Nanobody variants against integration host factor subunit alpha

The target is integration host factor subunit alpha.

Target sequence: MASLTKADLAENLVETIGLTKKDAKDLVEGFFQVIRESLVDREQVKLSGFGNFEVREKSQRPGRNPKTGEEIPITARTVVTFRPGQKLKAKVENYMQE

Starting nanobody, numbered sequentially rather than by an antibody scheme: QVQLVESGGGLVQAGGSLRLSCAASGFTVNSNVMNWFRRAPGKEREFVAAILGRRSKTFYTDSVQGRFTISRDHAKNTVSLQMNSLRPEDTAVYYCAALVMDGFKFVFYWGQGTRVTVSA

Structure prediction before any mutation:
Amino acid sequence: MASLTKADLAENLVETIGLTKKDAKDLVEGFFQVIRESLVDREQVKLSGFGNFEVREKSQRPGRNPKTGEEIPITARTVVTFRPGQKLKAKVENYMQE
Amino acid sequence: QVQLVESGGGLVQAGGSLRLSCAASGFTVNSNVMNWFRRAPGKEREFVAAILGRRSKTFYTDSVQGRFTISRDHAKNTVSLQMNSLRPEDTAVYYCAALVMDGFKFVFYWGQGTRVTVSA
Repeated sequence: MASLTKADLAENLVETIGLTKKDAKDLVEGFFQVIRESLVDREQVKLSGFGNFEVREKSQRPGRNPKTGEEIPITARTVVTFRPGQKLKAKVENYMQE
Repeated sequence: QVQLVESGGGLVQAGGSLRLSCAASGFTVNSNVMNWFRRAPGKEREFVAAILGRRSKTFYTDSVQGRFTISRDHAKNTVSLQMNSLRPEDTAVYYCAALVMDGFKFVFYWGQGTRVTVSA
């Protein structure tokens, strides 16, 4: 099963609109850099026609050492989730090529 | 419906300045990669500048670096290109473009273009 890569996205830009390979690579890398930076800052990323990335914090919770009974909190965690938008869902369900 | 409408093109002498503007509707400029491209007579369309992200990260083609500045205004939903120290080789139709992901590929939505002519 083939995977879609950043290089494939850059090649698509070269082929369809005539960007140089350097410009296509820079745009693709910049696009994903923005997504990374936003998520590191705990900001939602909304991509029109595609979906939303969200950062969720799991709160610190009480926990206990089972051998000693000592209270040891379960540490907070950060989770990134993706929620596909309606257009993307429709395209996936409707898998005819255009 | 996505629409991009450029303005601000015109005739200017070499060494002069122009500011291009692009009004966007159907999406927000802050949530998308916004770009300027140009097409000189007899040549292929080439990348000029892009702006993206909440921290306004910018990219420029080498030939305009230091002379052109891309910016955006969330309240007006516009993208601008400040062009300083213009040269005759900057003569082109300038296009505003939004880069989006449509399914599994990048797609550009294009404006109609605005003509810039730089006289010697």

All structures and binding outcomes described here are computational predictions, and none comes from an assay.

Problem: The starting nanobody is the first working design. What does Phe104→Leu, in its CDR3 loop, do to predicted binding?

Solution: The mutant ranks about the same and is not kept. Phe104 rests against the target's Leu4, whereas leucine only grazes Leu4 and Leu9. The aromatic ring appears to add little here.

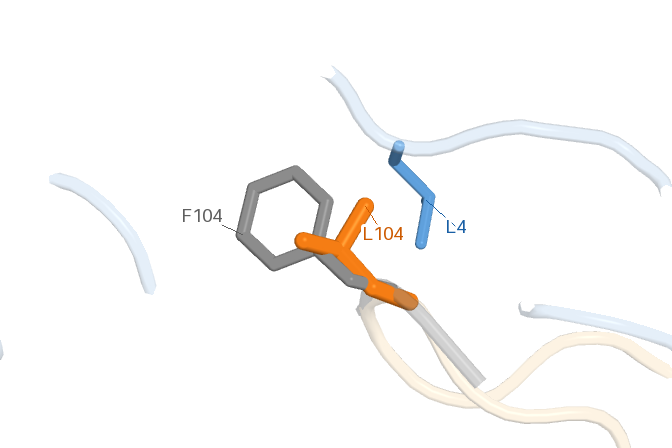
Phe104→Leu near target Leu4, with the old side chain gray, the new one orange and target residues blue. Only one of the repeated predictions is pictured each time, with dashes for its possible hydrogen bonds; the discussion ignores those that don't recur across predictions.

Problem: How does Leu52→Tyr + Val100→Thr, spanning CDR2 and CDR3, compare with the working design?

Solution: It is a far better predicted binder and becomes the working design. Tyr52 keeps leucine's contacts with target Gly30 and Val34 and adds Gln33. Thr100 brushes target Phe31 and Leu47, where valine had no steady partner. Binder Val33 also reaches target Gly30, and binder Arg54 trades a salt bridge with target Glu43 for packing and a hydrogen bond at Glu37. Fuller coverage of the target helix by tyrosine is a plausible cause, but the swaps arrive together, so neither can take sole credit.

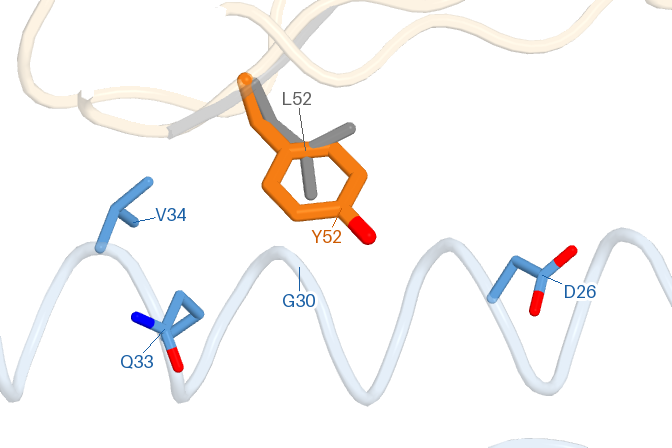
Leu52→Tyr beside target Gly30, Gln33 and Val34, with the old binder laid onto the new pose.

Problem: Val33→Ile adds a carbon to a CDR1 side chain. Where does this mutant rank?

Solution: It ranks lower, so Val33 stays. Valine lies against target Gly30, Phe31 and Val34, while isoleucine gives up Val34 for Leu27. Binder Arg54 loses its hydrogen bond to the backbone of target Glu37, and binder Asp102 loses a salt bridge with target Lys87. The extra bulk may nudge the other loops out of position.

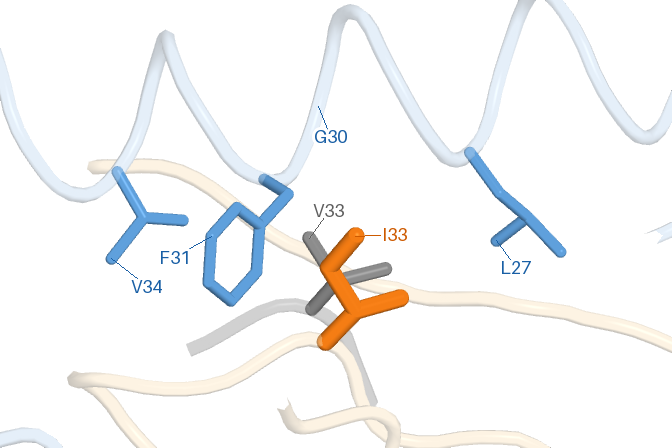
Val33→Ile with target Leu27, Gly30, Phe31 and Val34.

Problem: What follows from Phe106→Tyr, which adds a hydroxyl in CDR3?

Solution: A large predicted loss follows, and the swap is dropped. Phe106 sits among target Leu9, Leu13, Val28, Phe31 and Phe32, but the tyrosine mutant cannot be placed reliably on the target. This greasy pocket probably strips water from the hydroxyl without offering a hydrogen bond in return.

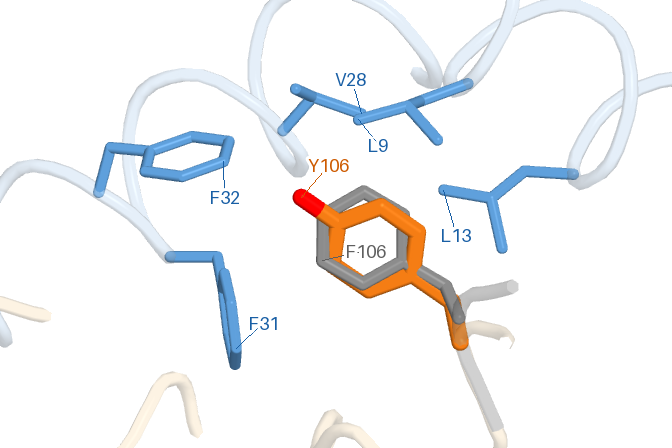
Phe106→Tyr among target Leu9, Leu13, Val28, Phe31 and Phe32.

Problem: How does the design fare with Gly53→Lys in CDR2?

Solution: It ranks far worse, and Gly53 is retained. Glycine lies just within reach of target Val34 and Glu37. Lysine might seem a natural partner for that glutamate, yet no dependable binding arrangement emerges. There may be too little room for a long side chain, or the loop may need a backbone shape that glycine adopts more easily.

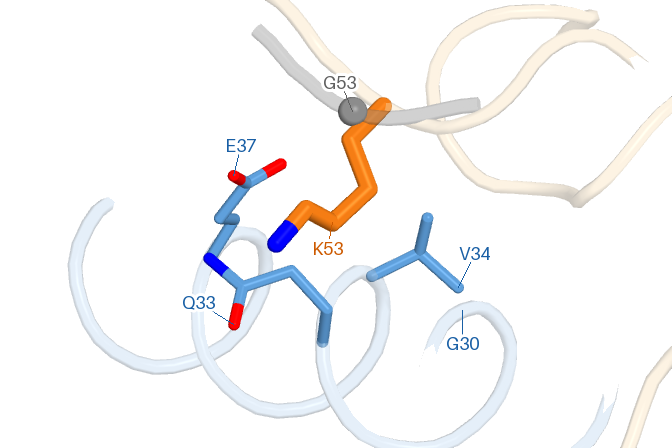
Gly53→Lys near target Val34 and Glu37, with the mutant laid onto the earlier design's pose.

Problem: Does Arg54→His, also in CDR2, change the ranking?

Solution: The ranking is essentially unchanged, and Arg54 stays. Both residues lie against target Glu37 and hydrogen-bond to it through their own backbone. Histidine lacks arginine's bond to the Glu37 backbone and replaces the salt bridge to target Asp41 with a hydrogen bond. This acidic patch seems content with either polar partner.

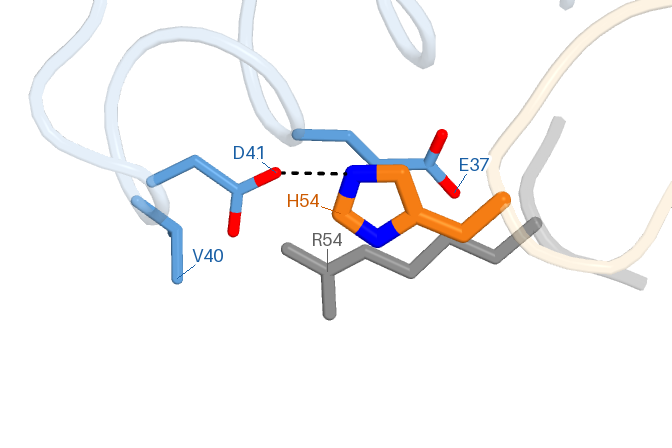
Arg54→His beside target Glu37, Val40 and Asp41.

Problem: What is the effect of Phe108→Ser, near the end of CDR3?

Solution: The mutant is a far poorer predicted binder and is set aside. Phe108 covers target Ile17, and with serine the nanobody's placement becomes uncertain. A small polar side chain presumably cannot shield this hydrophobic surface as the ring does.

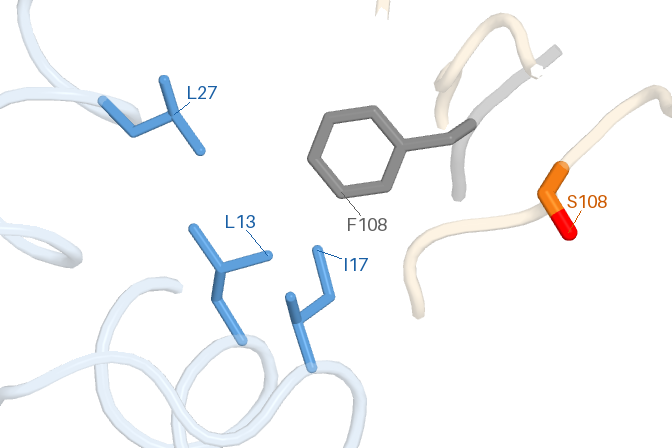
Phe108→Ser with target Leu13, Ile17 and Leu27.

Problem: Phe59→Asn replaces a CDR2 ring with a small amide. How does it compare?

Solution: It comes out about level, leaving the working design as it is. Phe59 lies across target Asp23, Asp26 and Leu27. Asparagine instead hydrogen-bonds to Asp26, while binder Phe108 picks up Leu27. On this partly charged surface, the new contacts may offset the lost packing.

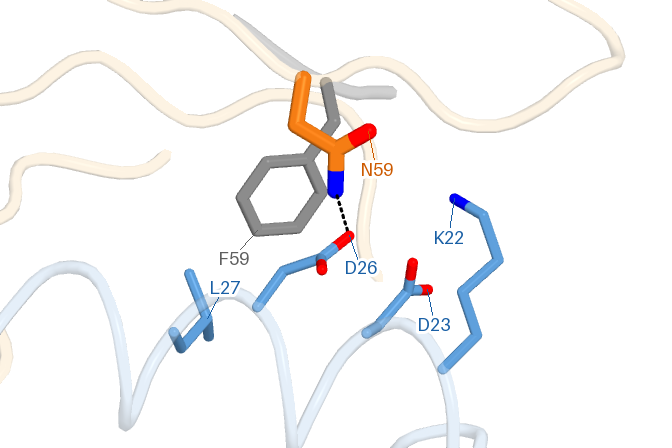
Phe59→Asn near target Lys22, Asp23, Asp26 and Leu27.

Problem: What happens with Phe106→Ile, which puts a branched aliphatic side chain in CDR3?

Solution: The mutant ranks higher and becomes the working design. Isoleucine keeps target Leu9, Val28 and Phe31 but gives up Leu13 and Phe32, and binder Val33 loses touch with Phe31. These contacts do not explain the gain. Possibly a smaller, fully nonpolar residue fits the pocket with less strain.

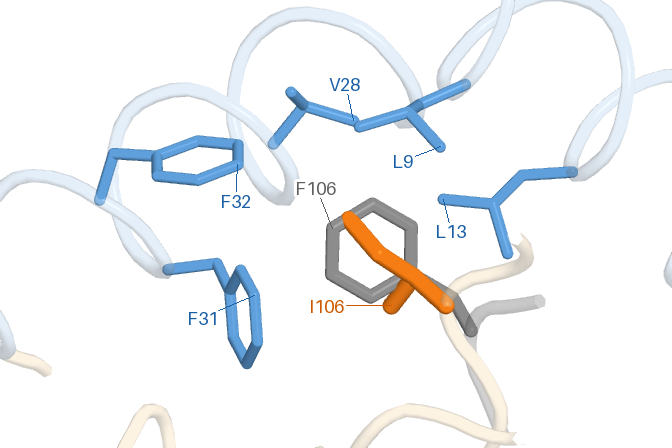
Phe106→Ile among target Leu9, Leu13, Val28, Phe31 and Phe32.

Problem: Where does the CDR3 double mutant Asp102→Gln + Phe108→Ile rank?

Solution: It ranks worse, and neither swap is kept. Asp102 forms a salt bridge with target Lys91, whereas neutral glutamine merely skims target Gly49. Ile108 still meets target Ile17, as phenylalanine does, but binder Val33 loses target Val34. The missing charge, the smaller side chain at 108, or both could be responsible.

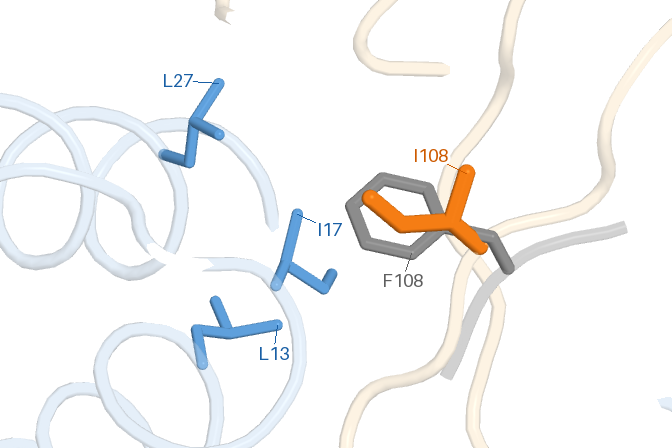
Phe108→Ile with target Leu13, Ile17 and Leu27.

Problem: Lys105→Gln removes a positive charge from CDR3. What is the result?

Solution: Predicted binding hardly moves, and Lys105 remains. Lysine leans on target Asn12, and glutamine keeps that contact while adding a hydrogen bond. The charge seems dispensable, and the new bond may only replace one made with water.

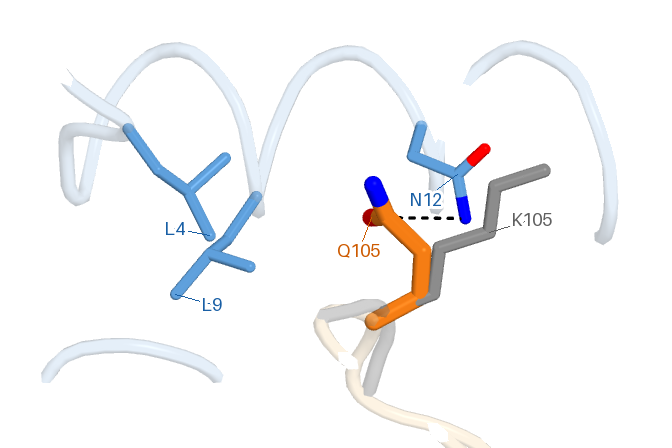
Lys105→Gln near target Leu4, Leu9 and Asn12.

Problem: How does Leu99→Lys + Thr100→Ile, at adjacent CDR3 positions, affect the design?

Solution: It brings a large predicted loss, so both swaps are discarded. Leu99 rests on target Phe31, and Thr100 lightly touches target Phe31, Leu47 and Ser48. The mutant has no trustworthy modelled position on the target. Burying lysine's charge against a hydrophobic surface is a likely cause, though a cost from Ile100 cannot be excluded.

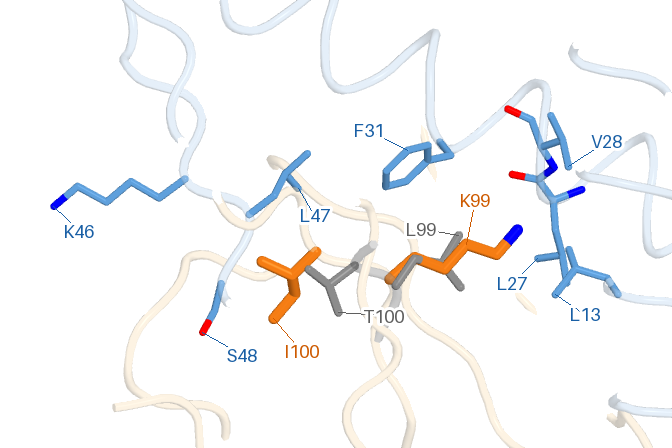
Leu99→Lys + Thr100→Ile near target Leu27, Phe31, Leu47 and Ser48, with the mutant laid onto the earlier design's pose.

Problem: What does Tyr52→Val do in CDR2?

Solution: The mutant ranks far lower, and Tyr52 stays. Tyrosine spans target Gly30, Gln33 and Val34, but valine reaches only Gly30. Binder Val33 loses target Val34, and binder Arg54 shifts from target Glu37 back to Glu43, while binder Arg55 settles against Glu37. This single swap supports a substantial role for tyrosine, whose broad ring probably suits the flat spot that Gly30 leaves on the helix.

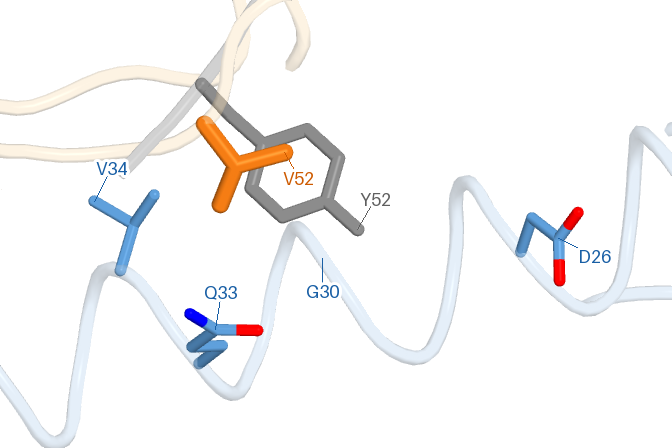
Tyr52→Val beside target Asp26, Gly30, Gln33 and Val34.

Problem: Phe59→Tyr adds a hydroxyl to a CDR2 ring. How does this mutant fare?

Solution: It is a poorer predicted binder and is not carried forward. Tyrosine retains target Asp26 but loses Asp23 and Leu27, although binder Phe108 gains Leu27. Since asparagine is tolerated here, lost packing alone is an unlikely explanation. Tyrosine may suffer from bringing a polar group near the acidic residues without the hydrogen bond that asparagine makes.

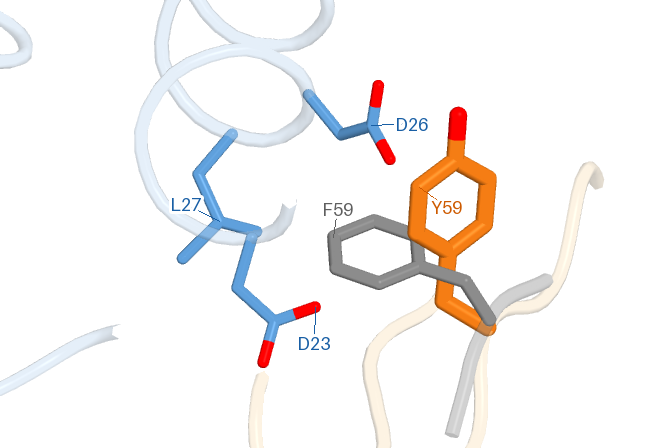
Phe59→Tyr with target Asp23, Asp26 and Leu27.

Problem: What is the outcome of Lys105→Pro in CDR3?

Solution: The mutant ranks far worse, so lysine is kept. The contact with target Asn12 dwindles to a light touch on Asn12 and Leu9. Binder Asp102 loses its salt bridge to target Lys91, and binder Phe104 now meets target Phe50. Because glutamine serves about as well as lysine, the likely trouble is that proline's rigid backbone reshapes the loop.

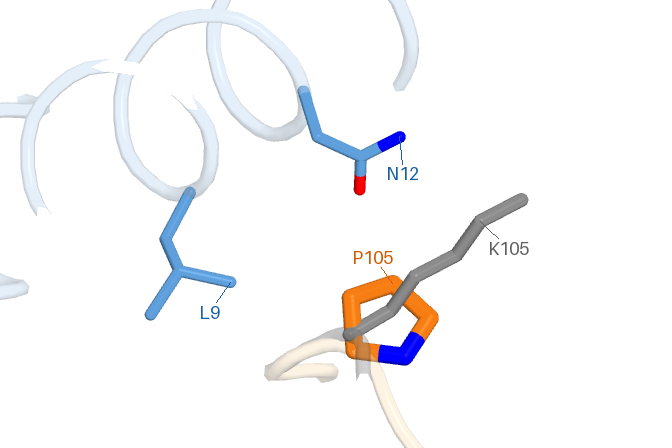
Lys105→Pro near target Leu9 and Asn12.

Problem: Leu99→Phe places a larger hydrophobic residue in CDR3. How does it rank?

Solution: It ranks far lower, and Leu99 remains. Phenylalanine keeps leucine's contact with target Phe31 and extends to Leu13 and Leu27. Elsewhere, however, binder Val33, Asp102 and Lys105 lose their respective contacts with target Val34, Lys91 and Asn12. The ring may act as a wedge, adding local packing at the expense of the wider fit.

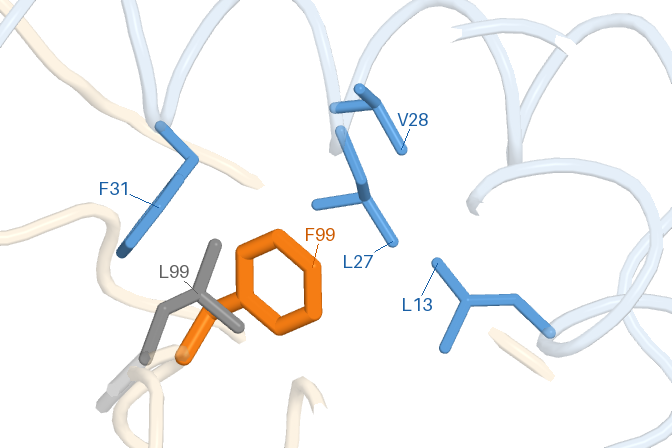
Leu99→Phe among target Leu13, Leu27, Val28 and Phe31.

Problem: How does the design respond to Gly103→Leu, in the middle of CDR3?

Solution: The result is a predicted gain, and the mutant becomes the working design. Glycine makes only glancing contact with target Gly49, Phe50, Leu88 and Lys91. Leucine nestles against Lys87, Leu88 and Lys91, and its backbone hydrogen-bonds to that of Gly49. Lysine's hydrocarbon stem offers a good surface for such packing, and the new contacts apparently outweigh the loss of binder Asp102's salt bridge with Lys91.

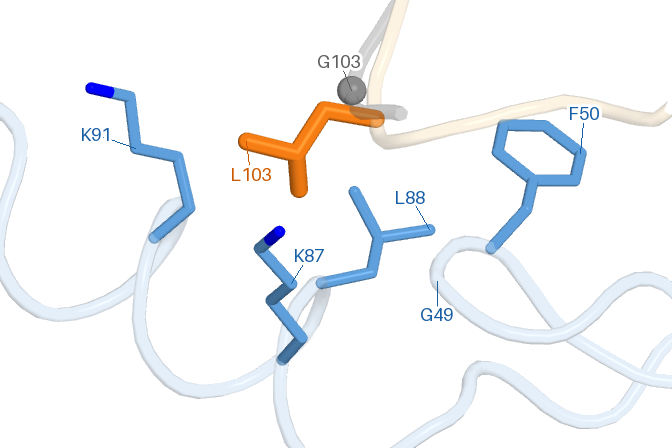
Gly103→Leu with target Gly49, Phe50, Lys87, Leu88 and Lys91.

Problem: With Ile106 and Leu103 now in the binder, what does Phe59→Asn do?

Solution: It again ranks about the same and is not adopted. Packing against target Asp23, Asp26 and Leu27 gives way to a hydrogen bond, this time with Asp23, and binder Phe108 again gains Leu27. The trade appears roughly even in both backgrounds.

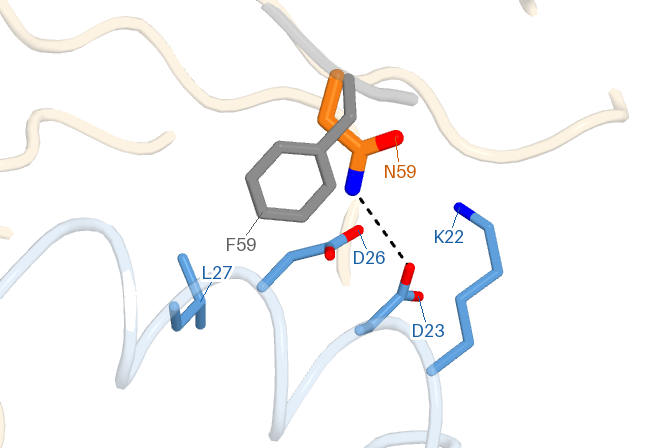
Phe59→Asn beside target Lys22, Asp23, Asp26 and Leu27.

The best design of the series carries Leu52→Tyr + Val100→Thr + Gly103→Leu + Phe106→Ile. It is a far better predicted binder than the starting nanobody, and its interface is modelled with confidence.

Final sequence: QVQLVESGGGLVQAGGSLRLSCAASGFTVNSNVMNWFRRAPGKEREFVAAIYGRRSKTFYTDSVQGRFTISRDHAKNTVSLQMNSLRPEDTAVYYCAALTMDLFKIVFYWGQGTRVTVSA

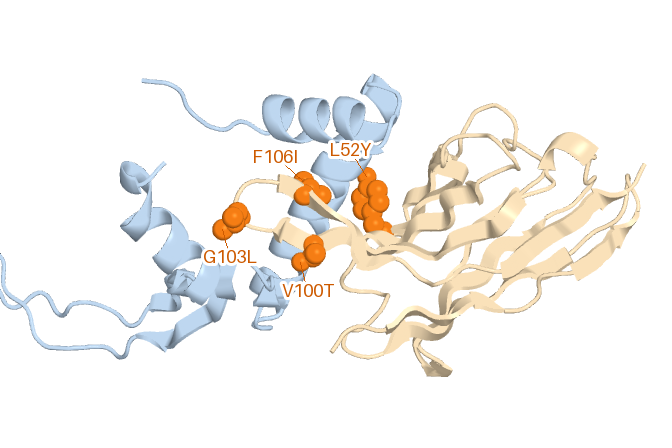
The whole final complex, with the target pale blue, the binder pale orange and side chains that differ from the start as orange spheres.

The predictions favor a binder that covers the target's hydrophobic helical surface with nonpolar side chains of well-matched size. In CDR3, that means Leu99 against target Leu27 and Phe31, Ile106 against Leu9, Val28 and Phe31, and Phe108 against Leu13 and Ile17. Binder Leu103 extends the interface to target Lys87, Leu88 and Lys91. Around target Gly30 and Val34, the preferred pairing is a broad Tyr52 with a compact Val33. Binder Met101 and the framework residues Phe37 and Phe47 add hydrophobic contacts, though no mutant tests them.

Charged binder residues meet opposite charges, Arg54 at target Asp41 and Asp102 at target Lys87, but neither charge is shown to be essential. The predictions tolerate histidine at binder position 54, asparagine at 59, leucine at 104 and glutamine at 105. They disfavor extra bulk at 33 and 99, valine at 52, lysine at 53, tyrosine at 59 or 106, serine at 108 and proline at 105. Overall, they reward side chains that fill the available space while leaving the fit of the surrounding loops largely intact.